Nanobody mutations against a Propionibacteriaceae tyrosine-protein phosphatase

The nanobody covered a surface of helices and loops on a Propionibacteriaceae tyrosine-protein phosphatase, where aromatic and aliphatic side chains lay among charged and polar ones. All structures and binding outcomes here were computed, with no affinity measurements behind them.

Target sequence: MLNVDGLLNLRDLGGTPTRDGAVVLPGRLWRSENQTLLEPSALAALQEAGLSDVIDLRSNFEAQNSPSPFVRRPGVTYHHHSYFAGDSDAAVLAKALPWEGKQQQIRTGDENADTYLDYVHERPDSVLAAVRAIAHAPGAALVHCAVGKDRTGFTVALALGAVGVADDLIVEDYARTTAVIWEVAQRLWQDPTYAHRTNAVTAEHLAARPESMRAVLGYLDAEHGGVAPLLRGLGWTDADQDALAAHLLGS

Starting nanobody: QWQLVESGGGLVQAGGSLRLSCTASGFTSPLPVVGWYRQTAGNEREWVAFISRSGRTKYADSVKGRFTISRDNAKNTVYLQMNSLKPEDTAVYYCATVINIFGFEDYYWGQGTPVTVSS

Predicted complex (target, then binder):
């Protein structure tokens, strides 16, 4: 079991079966919360366990004010792919202004699901780059955001769905975060960057509700024909698909 | 303490010019995307212009060709150069930015700087 001091939401997706009877290999796709508060021994432990790539989905503001400890760490490739529309000139210029008071577009009616679908709509560049970074990692690719729920959960769902993991298993993995999310948030609030959110957030708000991820996957099925067709619409190639399958499944 | 402070407003005759400034304090990096808005009494705020972190710009139709937004990252300041001012440009002008922390979009607004354009 993958475990290091200071991370509560760290897990390896290895052992997850696909519909076709393959199994996701251990040591290939990890997910967690932010690592900015880890001690050096925990960083070393992640590398000794096989970490090769860190895929940081946090906004520019988060990454600049609480830099990842992996940015300059030898032996780990750090990827920063903000899912925030405001961090992209193309996305900002394309939006109907003004952004203040703009209503979220309703797609499913689930607030969390519609937020995740906005990541693809507004930052297709980052979503594509994140899944590509997983596919081409030489060792374990660790995907994270602040608490490891939303941006992370959506990206993990795309990687697993693309290699044929059943929706129910994707939803089950997403929902596991609920058990630890409150304690993760409390630890994160020790970081001044995040401390101002302590009064605006409840445990109920933080929950990784199965119905939210189910709504995402249902929408992708109905509107795009599934995860792989969605990714192909963004520019995902046969070579990308082969690389992801090789990385996660051993082909 | 993250703050935005506007300055440069005042009274000006029609056809004149003003330069507004929006200075950020407490930020440790260049300002993120910044927008200018204006508001008259009893009405909703109207978007005027924005500038991205990299310097890309967009303007409301009512001000195109007359207003120019720019930024000076060394001073952590965004400017709105307002030329060929008209009485309908009279408003309180606000700068704003949005950042994403913890998955939430947080908006920061300045306190406003009044602009009056006389006939």
């Amino acid at each position: 079991m993958l475990n290091v001091d200071g991370l509560l939401n760290l897990r390896d997706l290895g052992g997850t079966p696909t519909r076709d009877g393959a199994v996701v290999l251990p040591g290939r796709l990890w997910r967690s919360e932010n690592q900015t508060l880890l001690e050096p021994s925990a960083l070393a432990a992640l590398q000794e366990a096989g970490l090769s790539d860190v895929i940081d989905l946090r906004s520019n503001f988060e990454a600049q004010n609480s830099p990842s400890p992996f940015v300059r760490r030898p032996g780990v490739t750090y990827h920063h792919h903000s899912y925030f529309a405001g961090d992209s000139d193309a996305a900002v210029l394309a939006k109907a202004l003004p952004w203040e008071g703009k209503q979220q577009q309703i797609r499913t009616g689930d607030e969390n699901a519609d937020t995740y679908l906005d990541y693809v709509h507004e930052r297709p560049d980052s979503v594509l780059a994140a899944v590509r970074a997983i596919a081409h990692a030489p060792g374990a690719a660790l995907v994270h955001c602040a608490v490891g729920k939303d941006r992370t959960g959506f990206t993990v769902a795309l990687a697993l769905g693309a290699v044929g993991v059943a929706d129910d298993l994707i939803v089950e993995d997403y929902a596991r975060t609920t058990a630890v999310i409150w304690e993760v948030a409390q630890r994160l609030w020790q970081d001044p960057t995040y401390a101002h959110r302590t009064n605006a957030v409840t445990a109920e708000h933080l929950a990784a509700r199965p119905e939210s991820m189910r709504a995402v996957l249902g929408y992708l099925d109905a509107e795009h024909g599934g995860v792989a067709p969605l990714l192909r619409g963004l520019g995902w190639t046969d070579a990308d698909q082969d690389a992801l399958a090789a990385h996660l499944l051993g082909s | 303490q993250w703050q935005l402070v506007e300055s440069g407003g005042g009274l000006v005759q029609a056809g004149g010019s003003l330069r507004l400034s929006c200075t950020a304090s407490g930020f440790t990096s260049p300002l993120p995307v910044v927008g200018w808005y204006r508001q008259t009494a009893g009405n909703e705020r109207e978007w005027v212009a924005f500038i991205s972190r990299s310097g890309r710009t967009k303007y409301a139709d009512s001000v195109k060709g007359r207003f120019t937004i720019s930024r000076d990252n060394a001073k952590n300041t965004v400017y709105l150069q307002m030329n060929s001012l008209k009485p309908e440009d009279t408003a309180v002008y606000y700068c704003a930015t949005v950042i994403n922390i913890f998955g939430f979009e947080d908006y920061y607004w300045g306190q406003g700087t009044p602009v009056t354009v006389s006939s």

Numbering runs sequentially along each chain, without an antibody scheme. Mutated residues belong to the binder, and their contact partners to the target.

Design 1 carried T28->Y and S29->H in CDR1 and Y107->R in CDR3. The original residues hydrogen-bonded to target N65, hydrogen-bonded to Q64 and rested against W99, respectively. Predicted binding was reduced, so the starting nanobody stayed. H29 and R107 bonded to the backbones of Q64 and W99, but Y28 only grazed N65, a loss that may have outweighed those bonds.

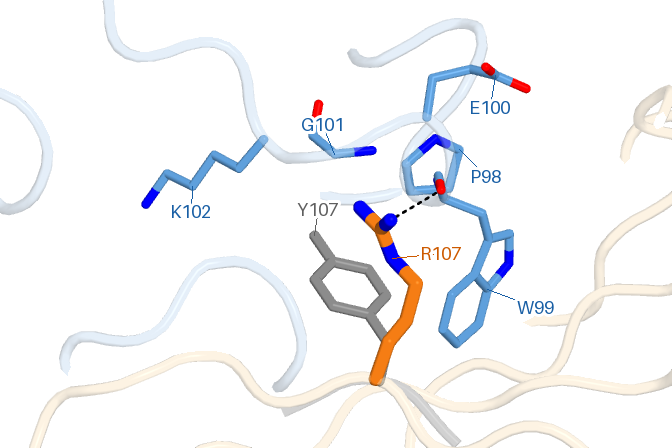
Y107->R near target W99 and K102, with the old side chain gray, the new one orange and target residues blue. Here and below, any dashes link polar atoms that lie close in one sampled model; a bond that most other predictions lack is treated as absent in the text.

Design 2 combined S52->T in CDR2 with N100->Y and G103->N in CDR3. S52 had hydrogen-bonded to target D89, N100 had contacted S59 and F84, and G103 had brushed R151. It outperformed the start in silico and became the best design so far. T52 kept its bond and added packing against D89 and V92, Y100 reached D87 and bonded to the G86 backbone, and N103 made only faint contact. The extra packing plausibly helped, though no mutation was tested alone.

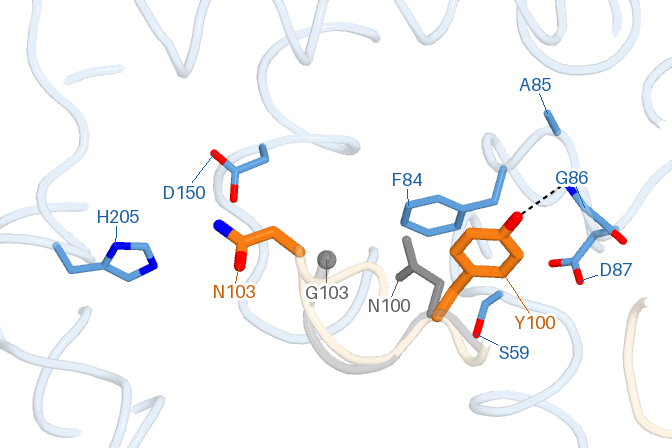
N100->Y and G103->N near target F84, G86, D87 and D150.

Design 3 introduced S29->T, I101->K and F104->L. S29 had skimmed target Q64, while in CDR3 I101 lay against F61 and Y194, and F104 against R197, V201 and H205. It ranked far worse than design 2. No reliable bound arrangement emerged, so contacts could not explain this, although a charged lysine between aromatic rings may have been costly.

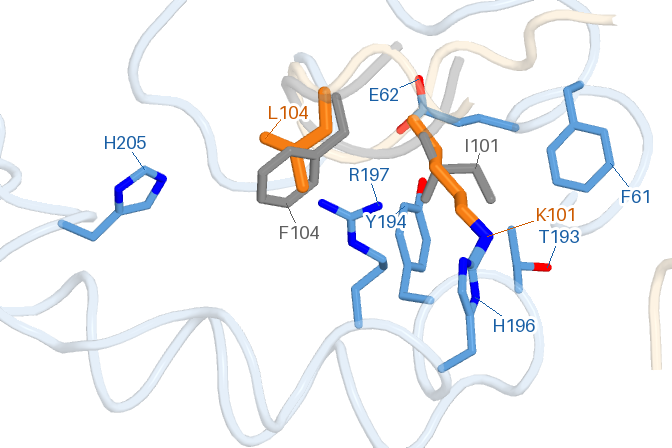
I101->K and F104->L near target F61, Y194, R197 and H205.

Design 4 paired T52->Q, where threonine had contacted target D89 and V92, with I99->T in CDR3, where isoleucine had touched F61. The pair was predicted to impair binding greatly. Q52 still bonded to D89 and reached the S88 backbone but left V92, and binder Y100 lost G86. T99 remained against F61, whose ring probably suited a nonpolar neighbor better.

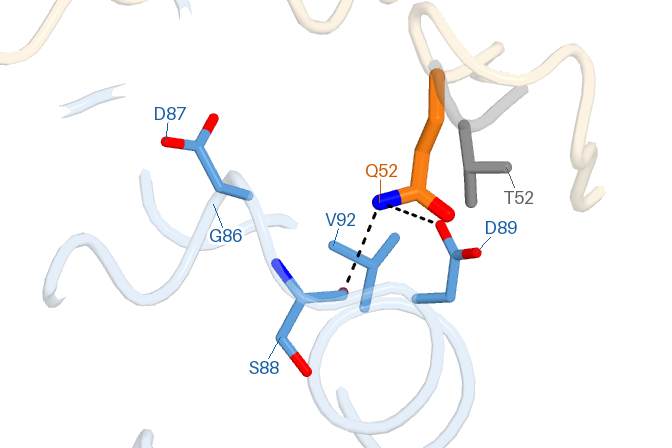
T52->Q near target S88, D89 and V92.

Design 5 made T52->D beside target D89 and V92, and F104->H where the ring had met R197, V201 and H205. It badly underperformed design 2 in silico. The binder could not be placed with confidence, leaving repulsion between binder D52 and target D89 as only a chemical guess.

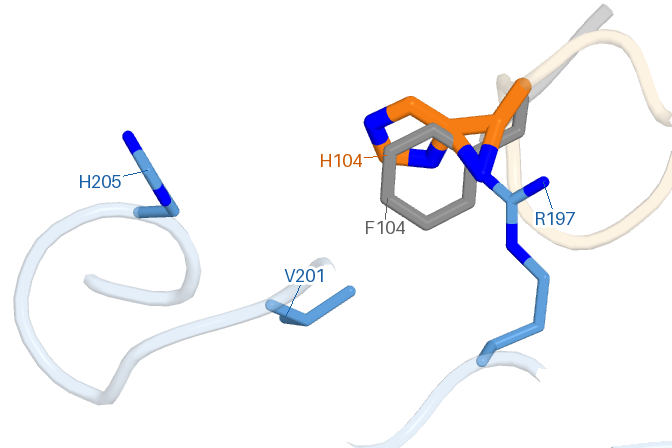
F104->H near target R197, V201 and H205.

Design 6 carried F50->Y in CDR2 with F102->D and E105->D in CDR3. F50 had covered target V92 and L93, F102 had nestled among V147, V201 and L206, and E105 had formed a salt bridge with K102. It was predicted to bind more weakly. Y50 traded L93 for P98, D102 lost all three aliphatic partners, and D105 lost the salt bridge. A carboxylate probably fitted poorly into the greasy surroundings of binder position 102.

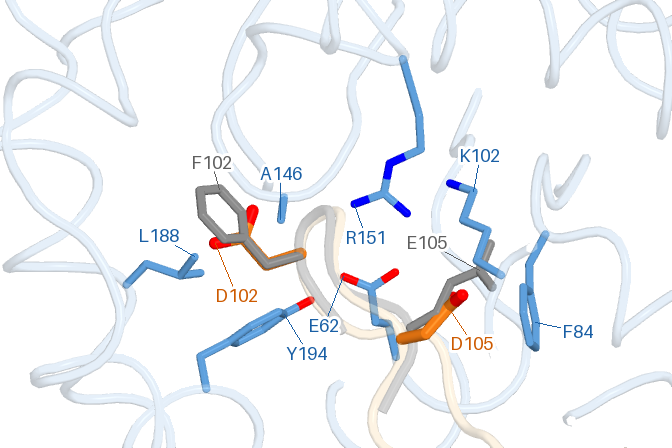
F102->D and E105->D near target K102, A146 and Y194.

Design 7 combined V34->Y in CDR1 with Y100->V and F104->W. V34 had grazed target W99, Y100 had spanned F84, G86 and D87, and F104 had leaned on R197, V201 and H205. Predicted binding was sharply reduced. Y34 and W104 kept their predecessors' partners, whereas V100 fell short of G86 and D87. That shorter reach may have mattered, as may the added bulk elsewhere.

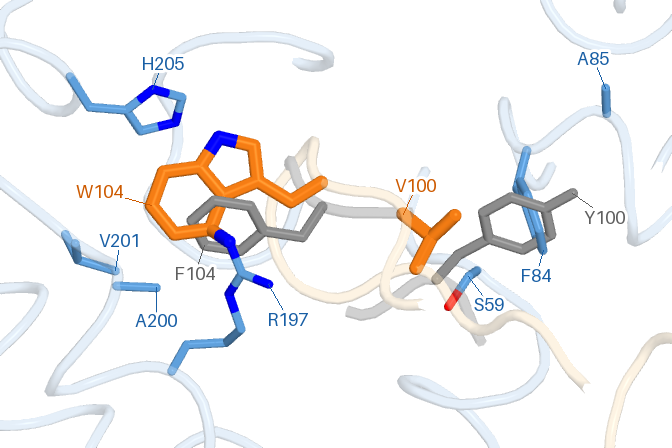
Y100->V and F104->W near target F84, R197 and H205.

Design 8 introduced F102->L, where the ring had touched target V147, V201 and L206, and Y107->D, where tyrosine had lain on W99. It ranked better than design 2, and both mutations were carried forward. L102 kept the backbone bonds to E62 and R151 and settled against W189 and Y194, while D107 scarcely reached W99. Leucine may have fitted that aromatic wall better, and the tyrosine seemed dispensable.

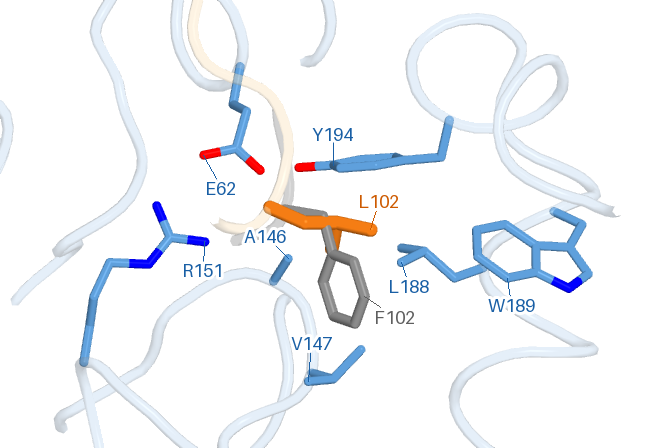
F102->L near target E62, R151, W189 and Y194.

Design 9 changed CDR3 with V98->F, I99->V and E105->R. V98 had rested on target W99 and I99 on F61, while E105 by then only brushed W99. It was predicted to bind more tightly than design 8 and became the best design so far. F98 spread across G86, P98 and W99, V99 retained F61, and R105 bonded to the W99 backbone while lying against W99 and K102. Fuller coverage of this target loop was the likely benefit.

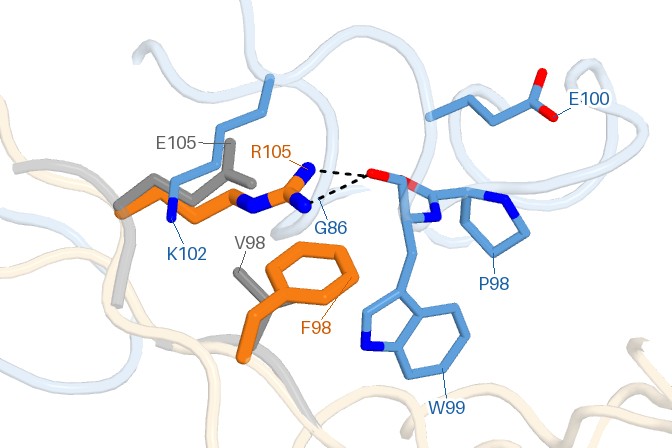
E105->R and V98->F near target G86, P98, W99 and K102.

Design 10 made F50->N, R53->K and L102->I. F50 had covered target V92, L93, P98 and W99, R53 in CDR2 had bonded to Q64, and L102 had met W189 and Y194. It underperformed design 9 in silico. K53 and I102 preserved those contacts, but N50 only skimmed V92 and A96, suggesting that the missing ring was responsible.

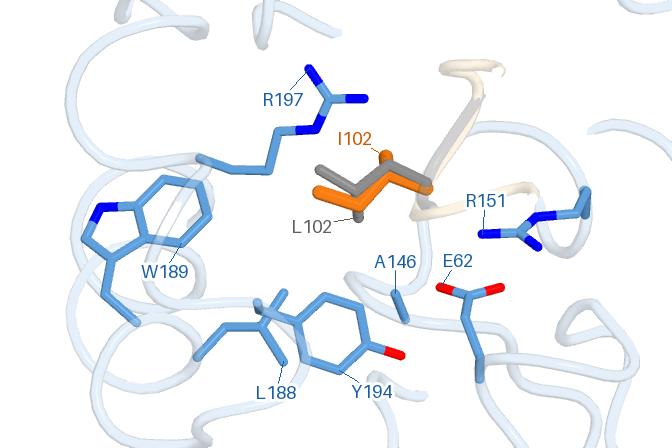
L102->I near target E62, W189 and Y194.

Design 11 carried S29->E, F98->W and L102->A. S29 had lightly touched target Q64, F98 had covered G86, P98 and W99, and L102 had adjoined W189 and Y194. It ranked far worse. E29 pressed against Q64 and W98 kept the same partners, but A102 lost W189, and binder T28 and P30 lost their bonds to Q64. An underfilled pocket and a disturbed CDR1 may both have contributed.

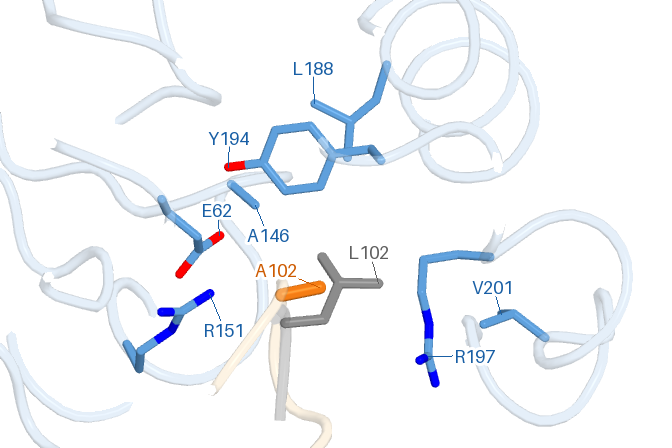
L102->A near target E62, R151 and Y194.

Design 12 combined R53->A, F98->N and F104->L. R53 had bonded to target Q64, F98 had bridged G86, P98 and W99, and F104 had touched R197 and V201. Much weaker binding was predicted. A53 had no lasting partner, N98 kept only W99, and L104 only R197. The smaller side chains apparently surrendered too much contact.

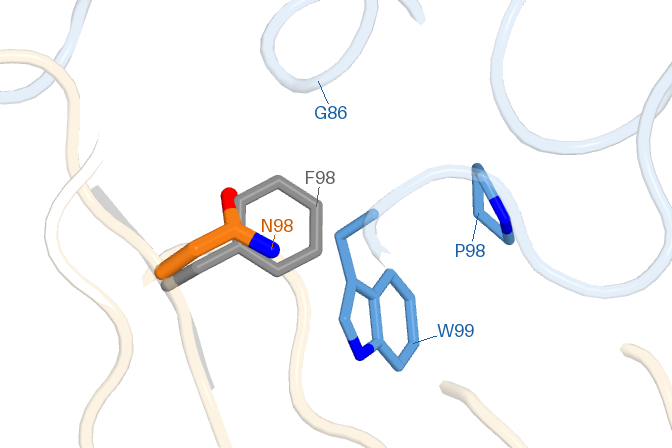
F98->N near target G86, P98 and W99.

Design 13 introduced T28->H, R105->W and D107->I. T28 had bonded to target Q64 and N65, R105 had bonded to the W99 backbone, and D107 had grazed W99 and K102. Together they were predicted to impair binding severely. H28 held only N65, through its own backbone, W105 lay on P98 and W99 without the hydrogen bond, and I107 made no persistent contact. Hydrophobic bulk seemed a poor substitute for these polar bonds.

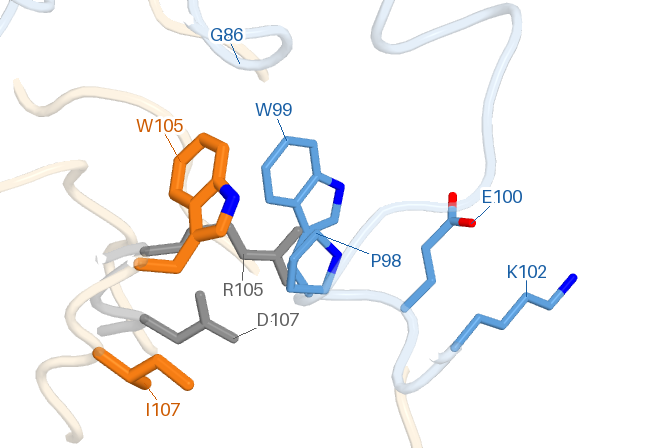
R105->W and D107->I near target P98, W99 and K102.

Design 14 made T52->I, Y100->H and D107->T. T52 had bonded to target D89, Y100 had reached F84, G86 and D87, and D107 had brushed W99 and K102. It ranked far below design 9. I52 still packed against D89 but could not hydrogen-bond to it, H100 lost G86 and D87, and T107 had no stable partner. Removing the hydroxyls at binder positions 52 and 100 probably hurt.

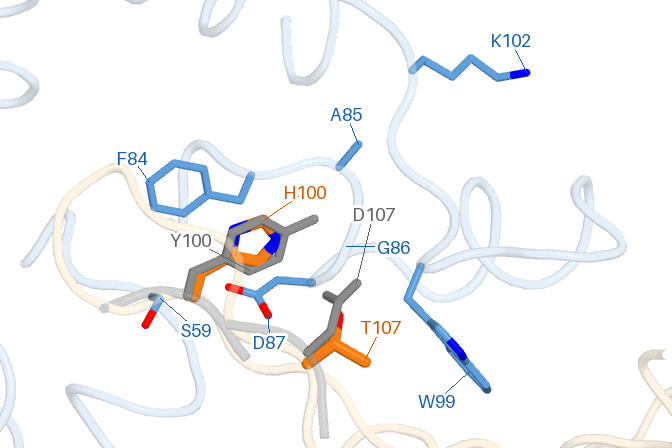
Y100->H and D107->T near target F84, G86, D87 and W99.

Design 9 was the best overall, ranking far better than the start with a confidently predicted interface. It carried S52->T, V98->F, I99->V, N100->Y, F102->L, G103->N, E105->R and Y107->D.

Final nanobody: QWQLVESGGGLVQAGGSLRLSCTASGFTSPLPVVGWYRQTAGNEREWVAFITRSGRTKYADSVKGRFTISRDNAKNTVYLQMNSLKPEDTAVYYCATFVYILNFRDDYWGQGTPVTVSS

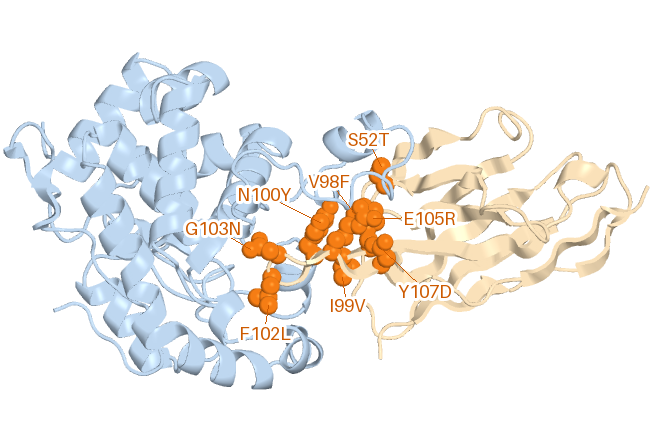
The final complex, with the target pale blue, the binder pale orange and mutated side chains as orange spheres.

Because mutations always came in groups, single-position preferences remained inferences. The predictions favored binder phenylalanines at 50 and 98 around target P98 and W99, tyrosine at 100 reaching G86, and phenylalanine at 104 against R197 and V201. They favored aliphatic side chains at binder 99 and 101 against target F61, and leucine at 102 against W189 and Y194. The preferred polar anchors were binder T28 for target Q64 and N65, T52 for D89, and R105 for the W99 backbone. They disfavored designs with charge at binder 101 or 102, small replacements at 50, 98, 100 or 102, a longer or acidic residue at 52, or any tested substitute for F104.